Target: LexA repressor DNA-binding domain-containing protein from Clostridiaceae, possibly one domain of the full protein: MLTANQEKVLNSIKFYYRMFGDSPSIRDIGELCNIRSTNTVHKHLQILKQKGYISIENSKARAIRLLA
Starting nanobody, numbered sequentially along the chain: EVQLLESGGGLVQPGGSLRLSCAASGRTGSIILIGWFRQAPGKGREFVATIVWAIGRAYYGDSVKGRFTISRDNSKNTAYLQMNSLRAEDTAVYYCAAATEYSEDFLSPEAYDYWGQGTQVTVSS

Predicted structure:
Amino acid sequence: MLTANQEKVLNSIKFYYRMFGDSPSIRDIGELCNIRSTNTVHKHLQILKQKGYISIENSKARAIRLLA
Amino acid sequence: EVQLLESGGGLVQPGGSLRLSCAASGRTGSIILIGWFRQAPGKGREFVATIVWAIGRAYYGDSVKGRFTISRDNSKNTAYLQMNSLRAEDTAVYYCAAATEYSEDFLSPEAYDYWGQGTQVTVSS
Repeated sequence: MLTANQEKVLNSIKFYYRMFGDSPSIRDIGELCNIRSTNTVHKHLQILKQKGYISIENSKARAIRLLA
Repeated sequence: EVQLLESGGGLVQPGGSLRLSCAASGRTGSIILIGWFRQAPGKGREFVATIVWAIGRAYYGDSVKGRFTISRDNSKNTAYLQMNSLRAEDTAVYYCAAATEYSEDFLSPEAYDYWGQGTQVTVSS
């Protein structure tokens, strides 16, 4: 079960992929979700990864992949 | 709520250019997308282009890709549609539209909650 903020992050990733066919960056997610701290974005992404919604390939920008 | 005000329509010759503006007011902080649709007589509304407000990245319909550019000015809460290399088939009423939620159906008019009044673009020799 995801918190409201975690669901917002996941939905922004799904939306971005649907529109553009590639990964949002950390900065894109921050802007889309109104989250100023890249640390907070990273924490949400780690939780989404741990719960199996995404994978993160490396430290490069645009590294997020949807798993579901 | 959100109010949208279009401007910049008019009559141009084929190959000409026009720039449309869409000024947003009201609860503009809720805007996710500003997009443009167009409607020719006897037809439904066709998706033209949309811009993701928070990041400034745009998506274009196939018929306008390479000829039209959508952009934003955050300080003015205004989106622009630069239309170059205009053709007769671009003749339509152009509507700006705002979405306030993320939607995978962003090509559909139903994804957009607020609409402007429309501005006529006529491309004729």
Every structure here is a computed model, and every verdict on binding is a prediction drawn from those models, not a laboratory measurement.

Trial 1 makes two mutations in CDR3 of the starting nanobody, Glu104→Leu + Leu107→Glu. Variant Glu104→Leu + Leu107→Glu: predicted affinity gain. It becomes the running best. Before the change, binder Glu104 lies against target Arg18 and its backbone hydrogen-bonds to that residue, while binder Leu107 only grazes Arg18. Afterwards Leu104 keeps the backbone hydrogen bond and also lies along target Lys14, and Glu107 forms a salt bridge with Arg18. A likely reason is that the acidic side chain now pairs with the arginine from position 107, though the two mutations are not separated. Binder Tyr102 loses its contact with target Ser12.

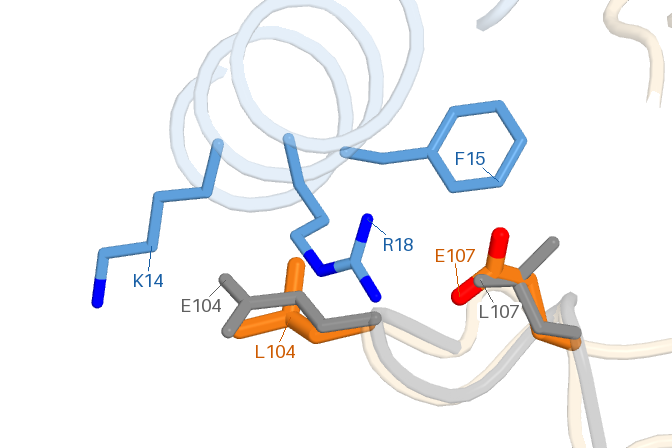
Close-up of Glu104→Leu + Leu107→Glu with target residues Lys14, Phe15 and Arg18; the old side chains are gray, the new ones orange and the target's residues blue. The close-ups each come from a single predicted structure, whose polar contacts are dashed; the text follows the consensus of the predictions, so the two can differ.

Trial 2 combines Arg57→Leu in CDR2 with Phe106→Trp in CDR3. Against the target, the Arg57→Leu + Phe106→Trp variant is predicted to perform worse than the running best, which stays as it was. Binder Arg57 hydrogen-bonds to target Tyr16 and forms a salt bridge with target Asp22; Leu57 keeps only the contact with target Phe20. Trp106 still covers target Arg18 and Met19 and adds Phe15. The loss of polar partners that leucine cannot replace probably hurts, but the share of each mutation is unknown. Binder Leu33 and Thr50 also lose contact with Met19, and Ala54 with Glu31.

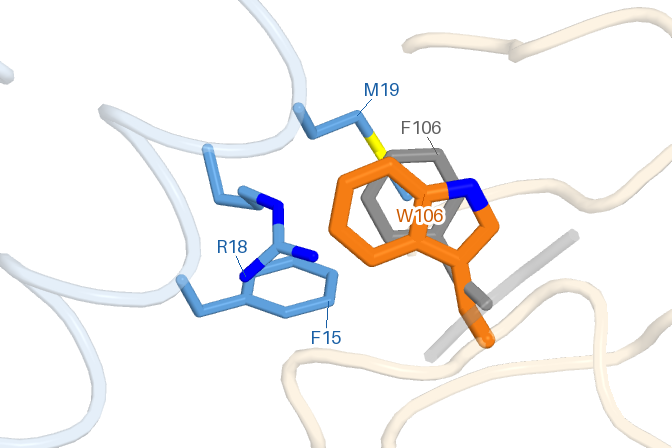
Close-up of Phe106→Trp with target residues Phe15, Arg18 and Met19.

Trial 3 tests Gly29→Ser in CDR1. Carrying Gly29→Ser, the complex with the target is predicted to be as stable as the running best, and the mutation is not carried forward. Neither the glycine nor the serine has a lasting contact with the target, so a small polar side chain here probably has nothing to act on.

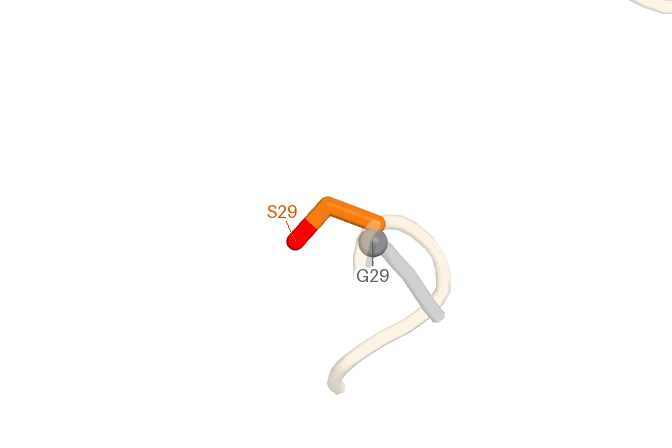
Close-up of Gly29→Ser, with no target residue close enough to be drawn.

Trial 4 tests Asp105→Glu in CDR3. Variant Asp105→Glu: predicted affinity parity. The running best is kept. Position 105 sits between two residues that touch the target, yet its own side chain does not reach it before or after. The mutation also keeps the negative charge and adds only a little length, which fits the flat result.

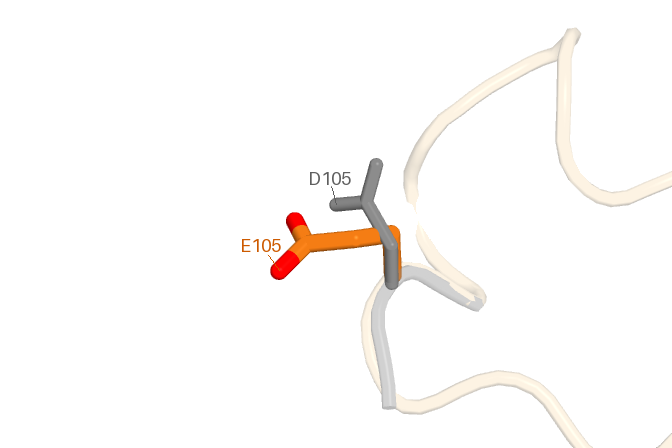
Close-up of Asp105→Glu, with no target residue close enough to be drawn.

Trial 5 places two methionines in CDR3, Ser103→Met + Phe106→Met. Against the target, this variant is predicted to perform far worse than the running best, which is unchanged. Residue 103 makes only marginal contact with target Phe15 either way. Met106 touches target Arg18 and Met19 as Phe106 does, and Phe15 as well, so the count of neighbors does not explain the drop. One possible reason is the loss of the aromatic ring at 106. Elsewhere, binder Thr50 loses Met19 and binder Glu107 loses its salt bridge with Arg18. The pair leaves the blame undivided.

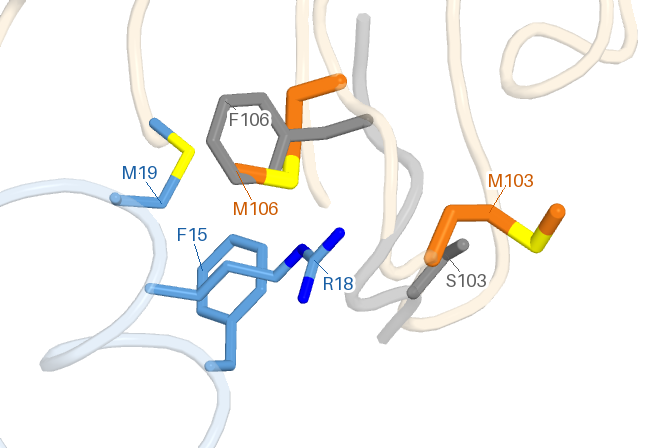
Close-up of Ser103→Met + Phe106→Met with target residues Phe15, Arg18 and Met19.

Trial 6 joins Thr50→Tyr in CDR2 to Tyr102→Leu in CDR3. Carrying Thr50→Tyr + Tyr102→Leu, the complex with the target is predicted to be far less stable than the running best, and neither mutation is kept. In the running best, binder Thr50 touches target Met19, while the side chain of binder Tyr102 hydrogen-bonds to the backbone of target Leu32 and lies against Phe15 and Leu32. The model places neither new residue reliably, so their contacts cannot be read. Leucine certainly cannot make tyrosine's side-chain hydrogen bond, which may contribute, as may the much bulkier residue at 50.

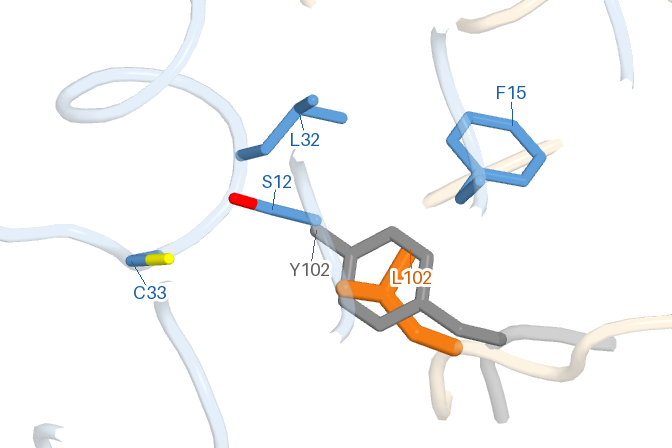
Close-up of Tyr102→Leu with target residues Ser12, Phe15, Leu32 and Cys33.

Trial 7 tests Tyr59→Asp in CDR2. Variant Tyr59→Asp: predicted affinity loss. The running best stands. Both the tyrosine and the aspartate touch target Met19, but a small charged group is probably a poor match for that greasy side chain. The salt bridge between binder Glu107 and target Arg18 also disappears from the model.

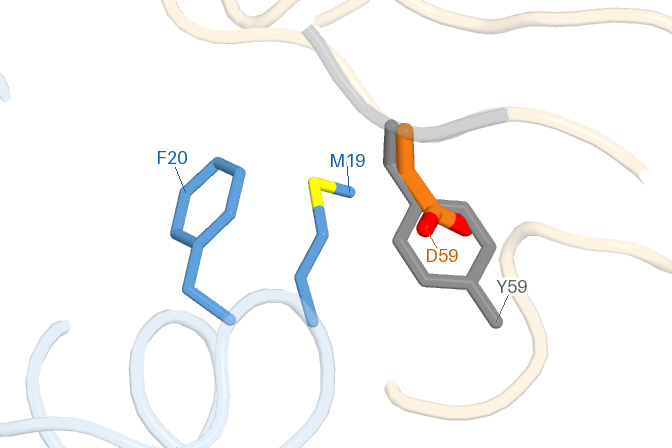
Close-up of Tyr59→Asp with target residues Met19 and Phe20.

Trial 8 makes two CDR3 mutations, Leu104→Trp + Phe106→Asp. Against the target, the Leu104→Trp + Phe106→Asp variant is predicted to perform far worse than the running best, which is retained. Trp104 keeps the backbone hydrogen bond to target Arg18 but no longer touches Lys14. Asp106 keeps Met19 and loses Arg18. Replacing a large aromatic side chain with a short charged one against Met19 is a plausible cause, though the tryptophan is not cleared. Binder Thr50 and Tyr59 also lose Met19, and Tyr102 loses Leu32.

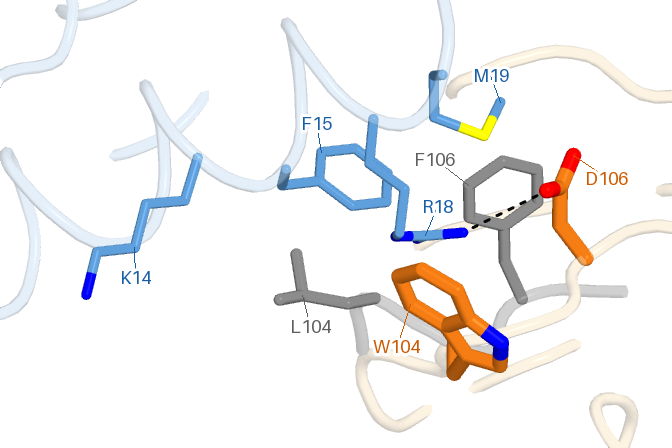
Close-up of Leu104→Trp + Phe106→Asp with target residues Lys14, Phe15, Arg18 and Met19.

Trial 9 tests Leu104→Phe in CDR3. Carrying Leu104→Phe, the complex with the target is predicted to be as stable as the running best, and leucine stays. Phe104 keeps the contacts with target Lys14 and Arg18 and the backbone hydrogen bond, and its larger ring also reaches Phe15. Against that, binder Glu107 loses its salt bridge with Arg18. The two changes may offset each other; at any rate, losing that salt bridge does not always bring a predicted loss.

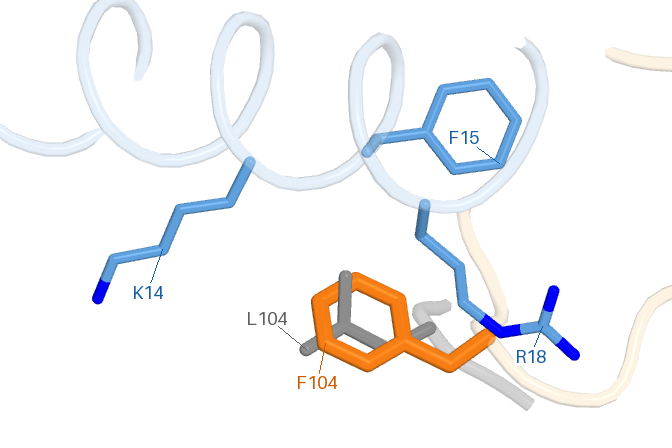
Close-up of Leu104→Phe with target residues Lys14, Phe15 and Arg18.

Trial 10 pairs Asp105→Glu with Ser108→Ala, both in CDR3. Variant Asp105→Glu + Ser108→Ala: predicted affinity parity. The running best is unchanged. Neither position contacts the target before or after, so swapping one acid for another and removing a small hydroxyl probably leaves the interface alone.

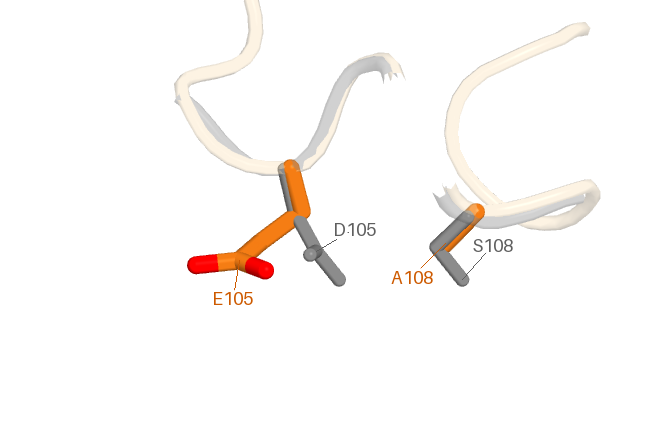
Close-up of Asp105→Glu + Ser108→Ala, with no target residue close enough to be drawn.

Trial 11 makes two mutations in CDR2, Val52→Glu + Arg57→Lys. Against the target, this variant is predicted to perform far worse than the running best, which is kept. Binder Val52 sits among target Phe15, Met19 and Phe20; Glu52 keeps the first two and swaps Phe20 for Leu32. Lys57 retains the hydrogen bond to Tyr16 and the contact with Phe20 but loses the salt bridge with Asp22. A charge set among hydrophobic side chains is a likely cost, though the lysine may share it. Nearby, binder Thr50 loses Met19, Ala54 loses Leu32 and Ile55 loses Glu31.

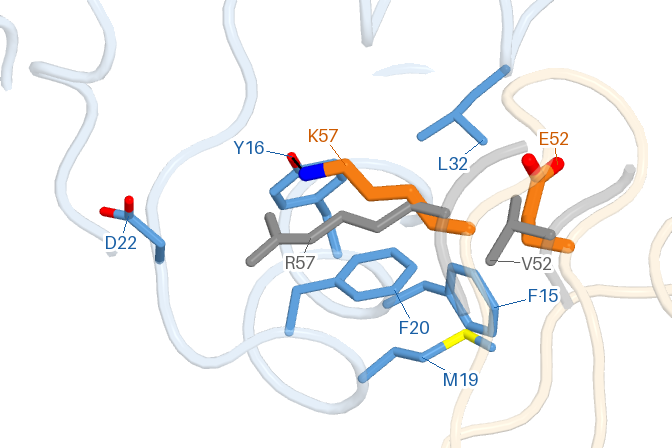
Close-up of Val52→Glu + Arg57→Lys with target residues Phe15, Tyr16, Met19, Phe20, Asp22 and Leu32.

Trial 12 combines Arg57→Lys in CDR2 with Phe106→Leu in CDR3. Carrying Arg57→Lys + Phe106→Leu, the complex with the target is predicted to be far less stable than the running best, and both are dropped. Lys57 again holds target Tyr16 and Phe20 without the salt bridge to Asp22. Leu106 still touches Arg18 and Met19, but it is smaller than phenylalanine and has no ring. Either change could matter. Binder Thr50 also loses Met19, and Glu107 loses its salt bridge with Arg18.

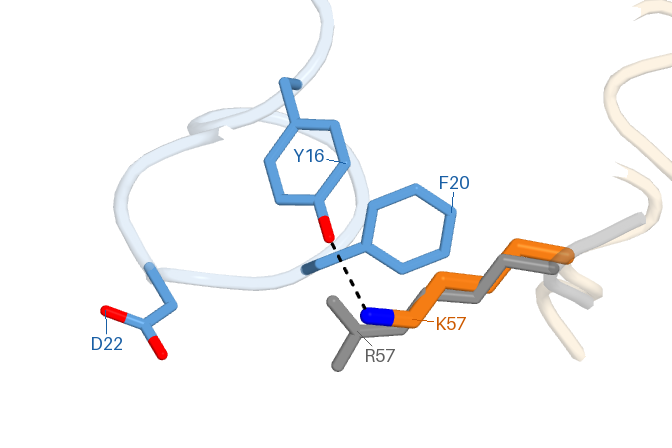
Close-up of Arg57→Lys with target residues Tyr16, Phe20 and Asp22.

Trial 13 tests Ser103→Gly in CDR3. Variant Ser103→Gly: predicted affinity parity. Serine stays in the running best. Residue 103 only skims target Phe15 in both versions, so its small side chain probably contributes little. Binder Leu104 gains a contact with Phe15, without a predicted benefit.

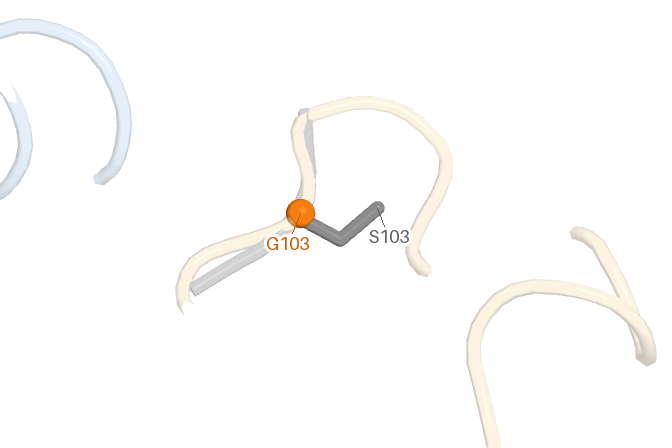
Close-up of Ser103→Gly, with no target residue close enough to be drawn.

Trial 14 returns to CDR1 with Gly29→Asp. Against the target, the Gly29→Asp variant is predicted to perform on par with the running best, which is unchanged. Even a negative charge finds no target partner from this position, as with the serine tried there earlier.

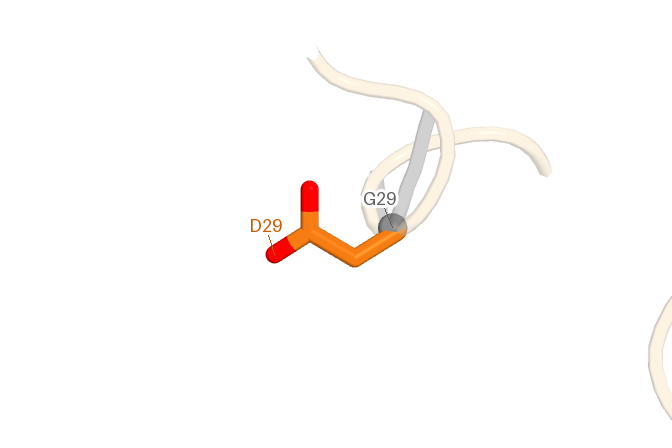
Close-up of Gly29→Asp, with no target residue close enough to be drawn.

Trial 15 removes two acidic side chains from CDR3, Glu101→Ser + Glu110→Ala. Carrying Glu101→Ser + Glu110→Ala, the complex with the target is predicted to be as stable as the running best, and neither mutation is adopted. Both positions are out of touch with the target throughout, so these charges probably do little for binding. Binder Leu104 again picks up target Phe15, again without a predicted gain.

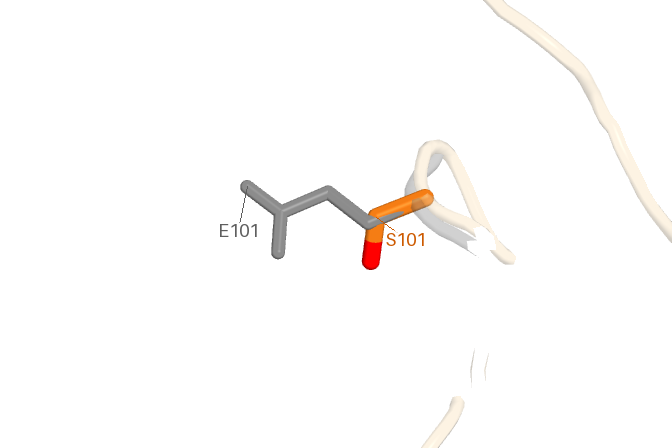
Close-up of Glu101→Ser, with no target residue close enough to be drawn.

Trial 16 tests Phe106→Leu in CDR3 by itself. Variant Phe106→Leu: large predicted affinity loss. Phenylalanine stays. Leu106 keeps target Met19 but loses Arg18, probably because the smaller side chain without a ring covers less of the surface. Binder Thr50 loses Met19 and Glu107 loses its salt bridge with Arg18. This single mutation is enough for a large predicted drop, so the earlier pairing with Arg57→Lys does not show that the lysine is harmful.

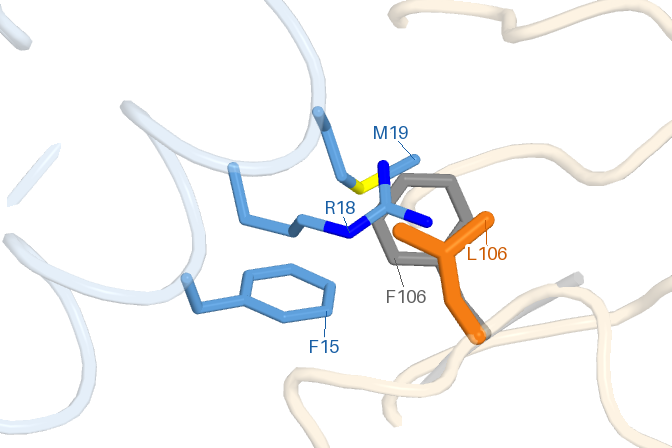
Close-up of Phe106→Leu with target residues Phe15, Arg18 and Met19.

Trial 17 tests Ile32→Lys in CDR1. Against the target, the Ile32→Lys variant is predicted to perform better than the running best, and it becomes the new running best. Neither the isoleucine nor the lysine contacts the target. Binder Leu104 gains Phe15, but that same gain came with no benefit twice before, while binder Leu33 loses Met19 and Ala54 loses Leu32. The contacts do not explain this improvement.

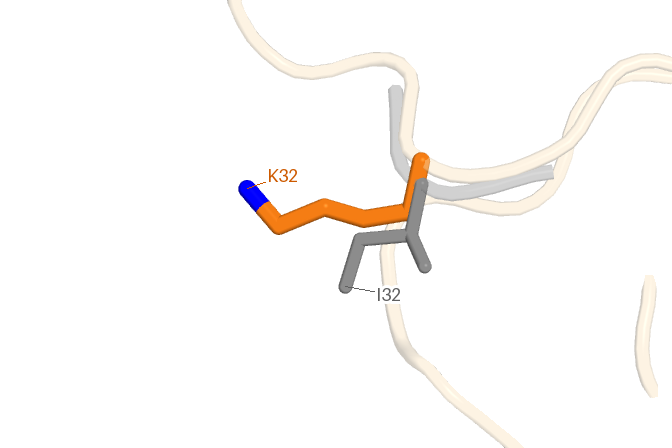
Close-up of Ile32→Lys, with no target residue close enough to be drawn.

Trial 18 tests Ala58→Met in CDR2, now with Lys32 in place. Carrying Ala58→Met, the complex with the target is predicted to be as stable as the running best, and alanine stays. Residue 58 is at the fringe of target Phe20, and the longer methionine gets no firmer hold. Binder Arg57 gains contact with Tyr16, with no predicted advantage.

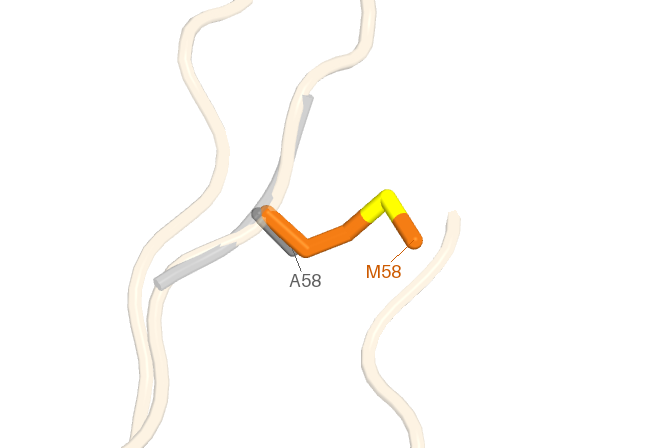
Close-up of Ala58→Met, with no target residue close enough to be drawn.

Trial 19 tests Tyr59→Ile in CDR2. Variant Tyr59→Ile: predicted affinity parity. Tyrosine remains. Ile59 keeps target Met19 and adds Phe20, and binder Leu33 regains Met19. An uncharged, hydrophobic side chain seems to serve here about as well as tyrosine, in contrast to the aspartate tried earlier.

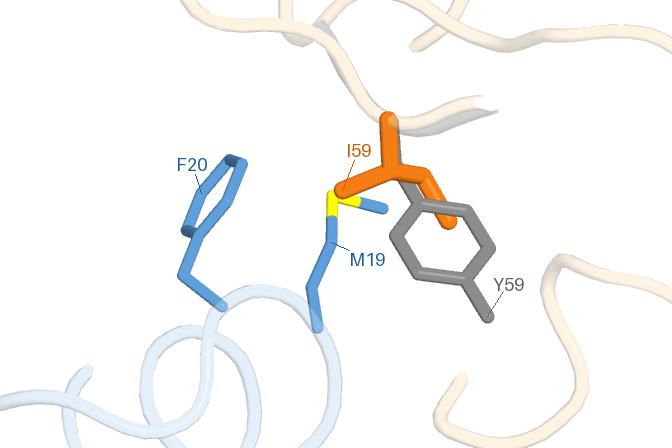
Close-up of Tyr59→Ile with target residues Met19 and Phe20.

The overall best design carries Ile32→Lys, Glu104→Leu and Leu107→Glu, and is predicted to bind far better than the starting nanobody: EVQLLESGGGLVQPGGSLRLSCAASGRTGSIKLIGWFRQAPGKGREFVATIVWAIGRAYYGDSVKGRFTISRDNSKNTAYLQMNSLRAEDTAVYYCAAATEYSLDFESPEAYDYWGQGTQVTVSS

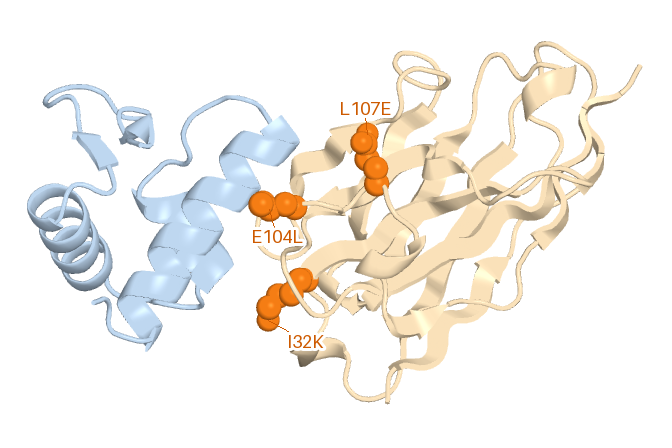
The whole final complex, with the target in pale blue, the binder in pale orange and the side chains that differ from the start as orange spheres.

The predictions favor a binder that covers the target's helical patch around Phe15, Met19 and Leu32 with uncharged, mostly hydrophobic side chains, and meets the charges at its edge with opposite ones. Binder position 106 is the most sensitive: phenylalanine is favored, and leucine alone is enough for a large predicted loss. Methionine, aspartate and tryptophan also fared badly there, but always beside a second mutation. Position 59 accepts tyrosine or isoleucine over Met19 and disfavors aspartate. Position 104 accepts leucine or phenylalanine; tryptophan remains unresolved.

At position 107, glutamate can pair with target Arg18, although its benefit was seen only together with Leu104. Arginine at 57 can serve both Tyr16 and Asp22, and its replacements always came with another mutation, so keeping it is the cautious choice. The same caution applies to Val52, where a buried charge is suspect, and to Thr50 and Tyr102, which were changed only together. Positions 29, 101, 103, 105, 108 and 110 tolerate the small or conservative changes tried, and 58 tolerates methionine, so they offer little leverage. Lysine at 32 is favored for reasons the contacts do not reveal. Above all, the predictions advise against trading the aromatic ring at 106 for a smaller side chain, or placing a negative charge against Met19.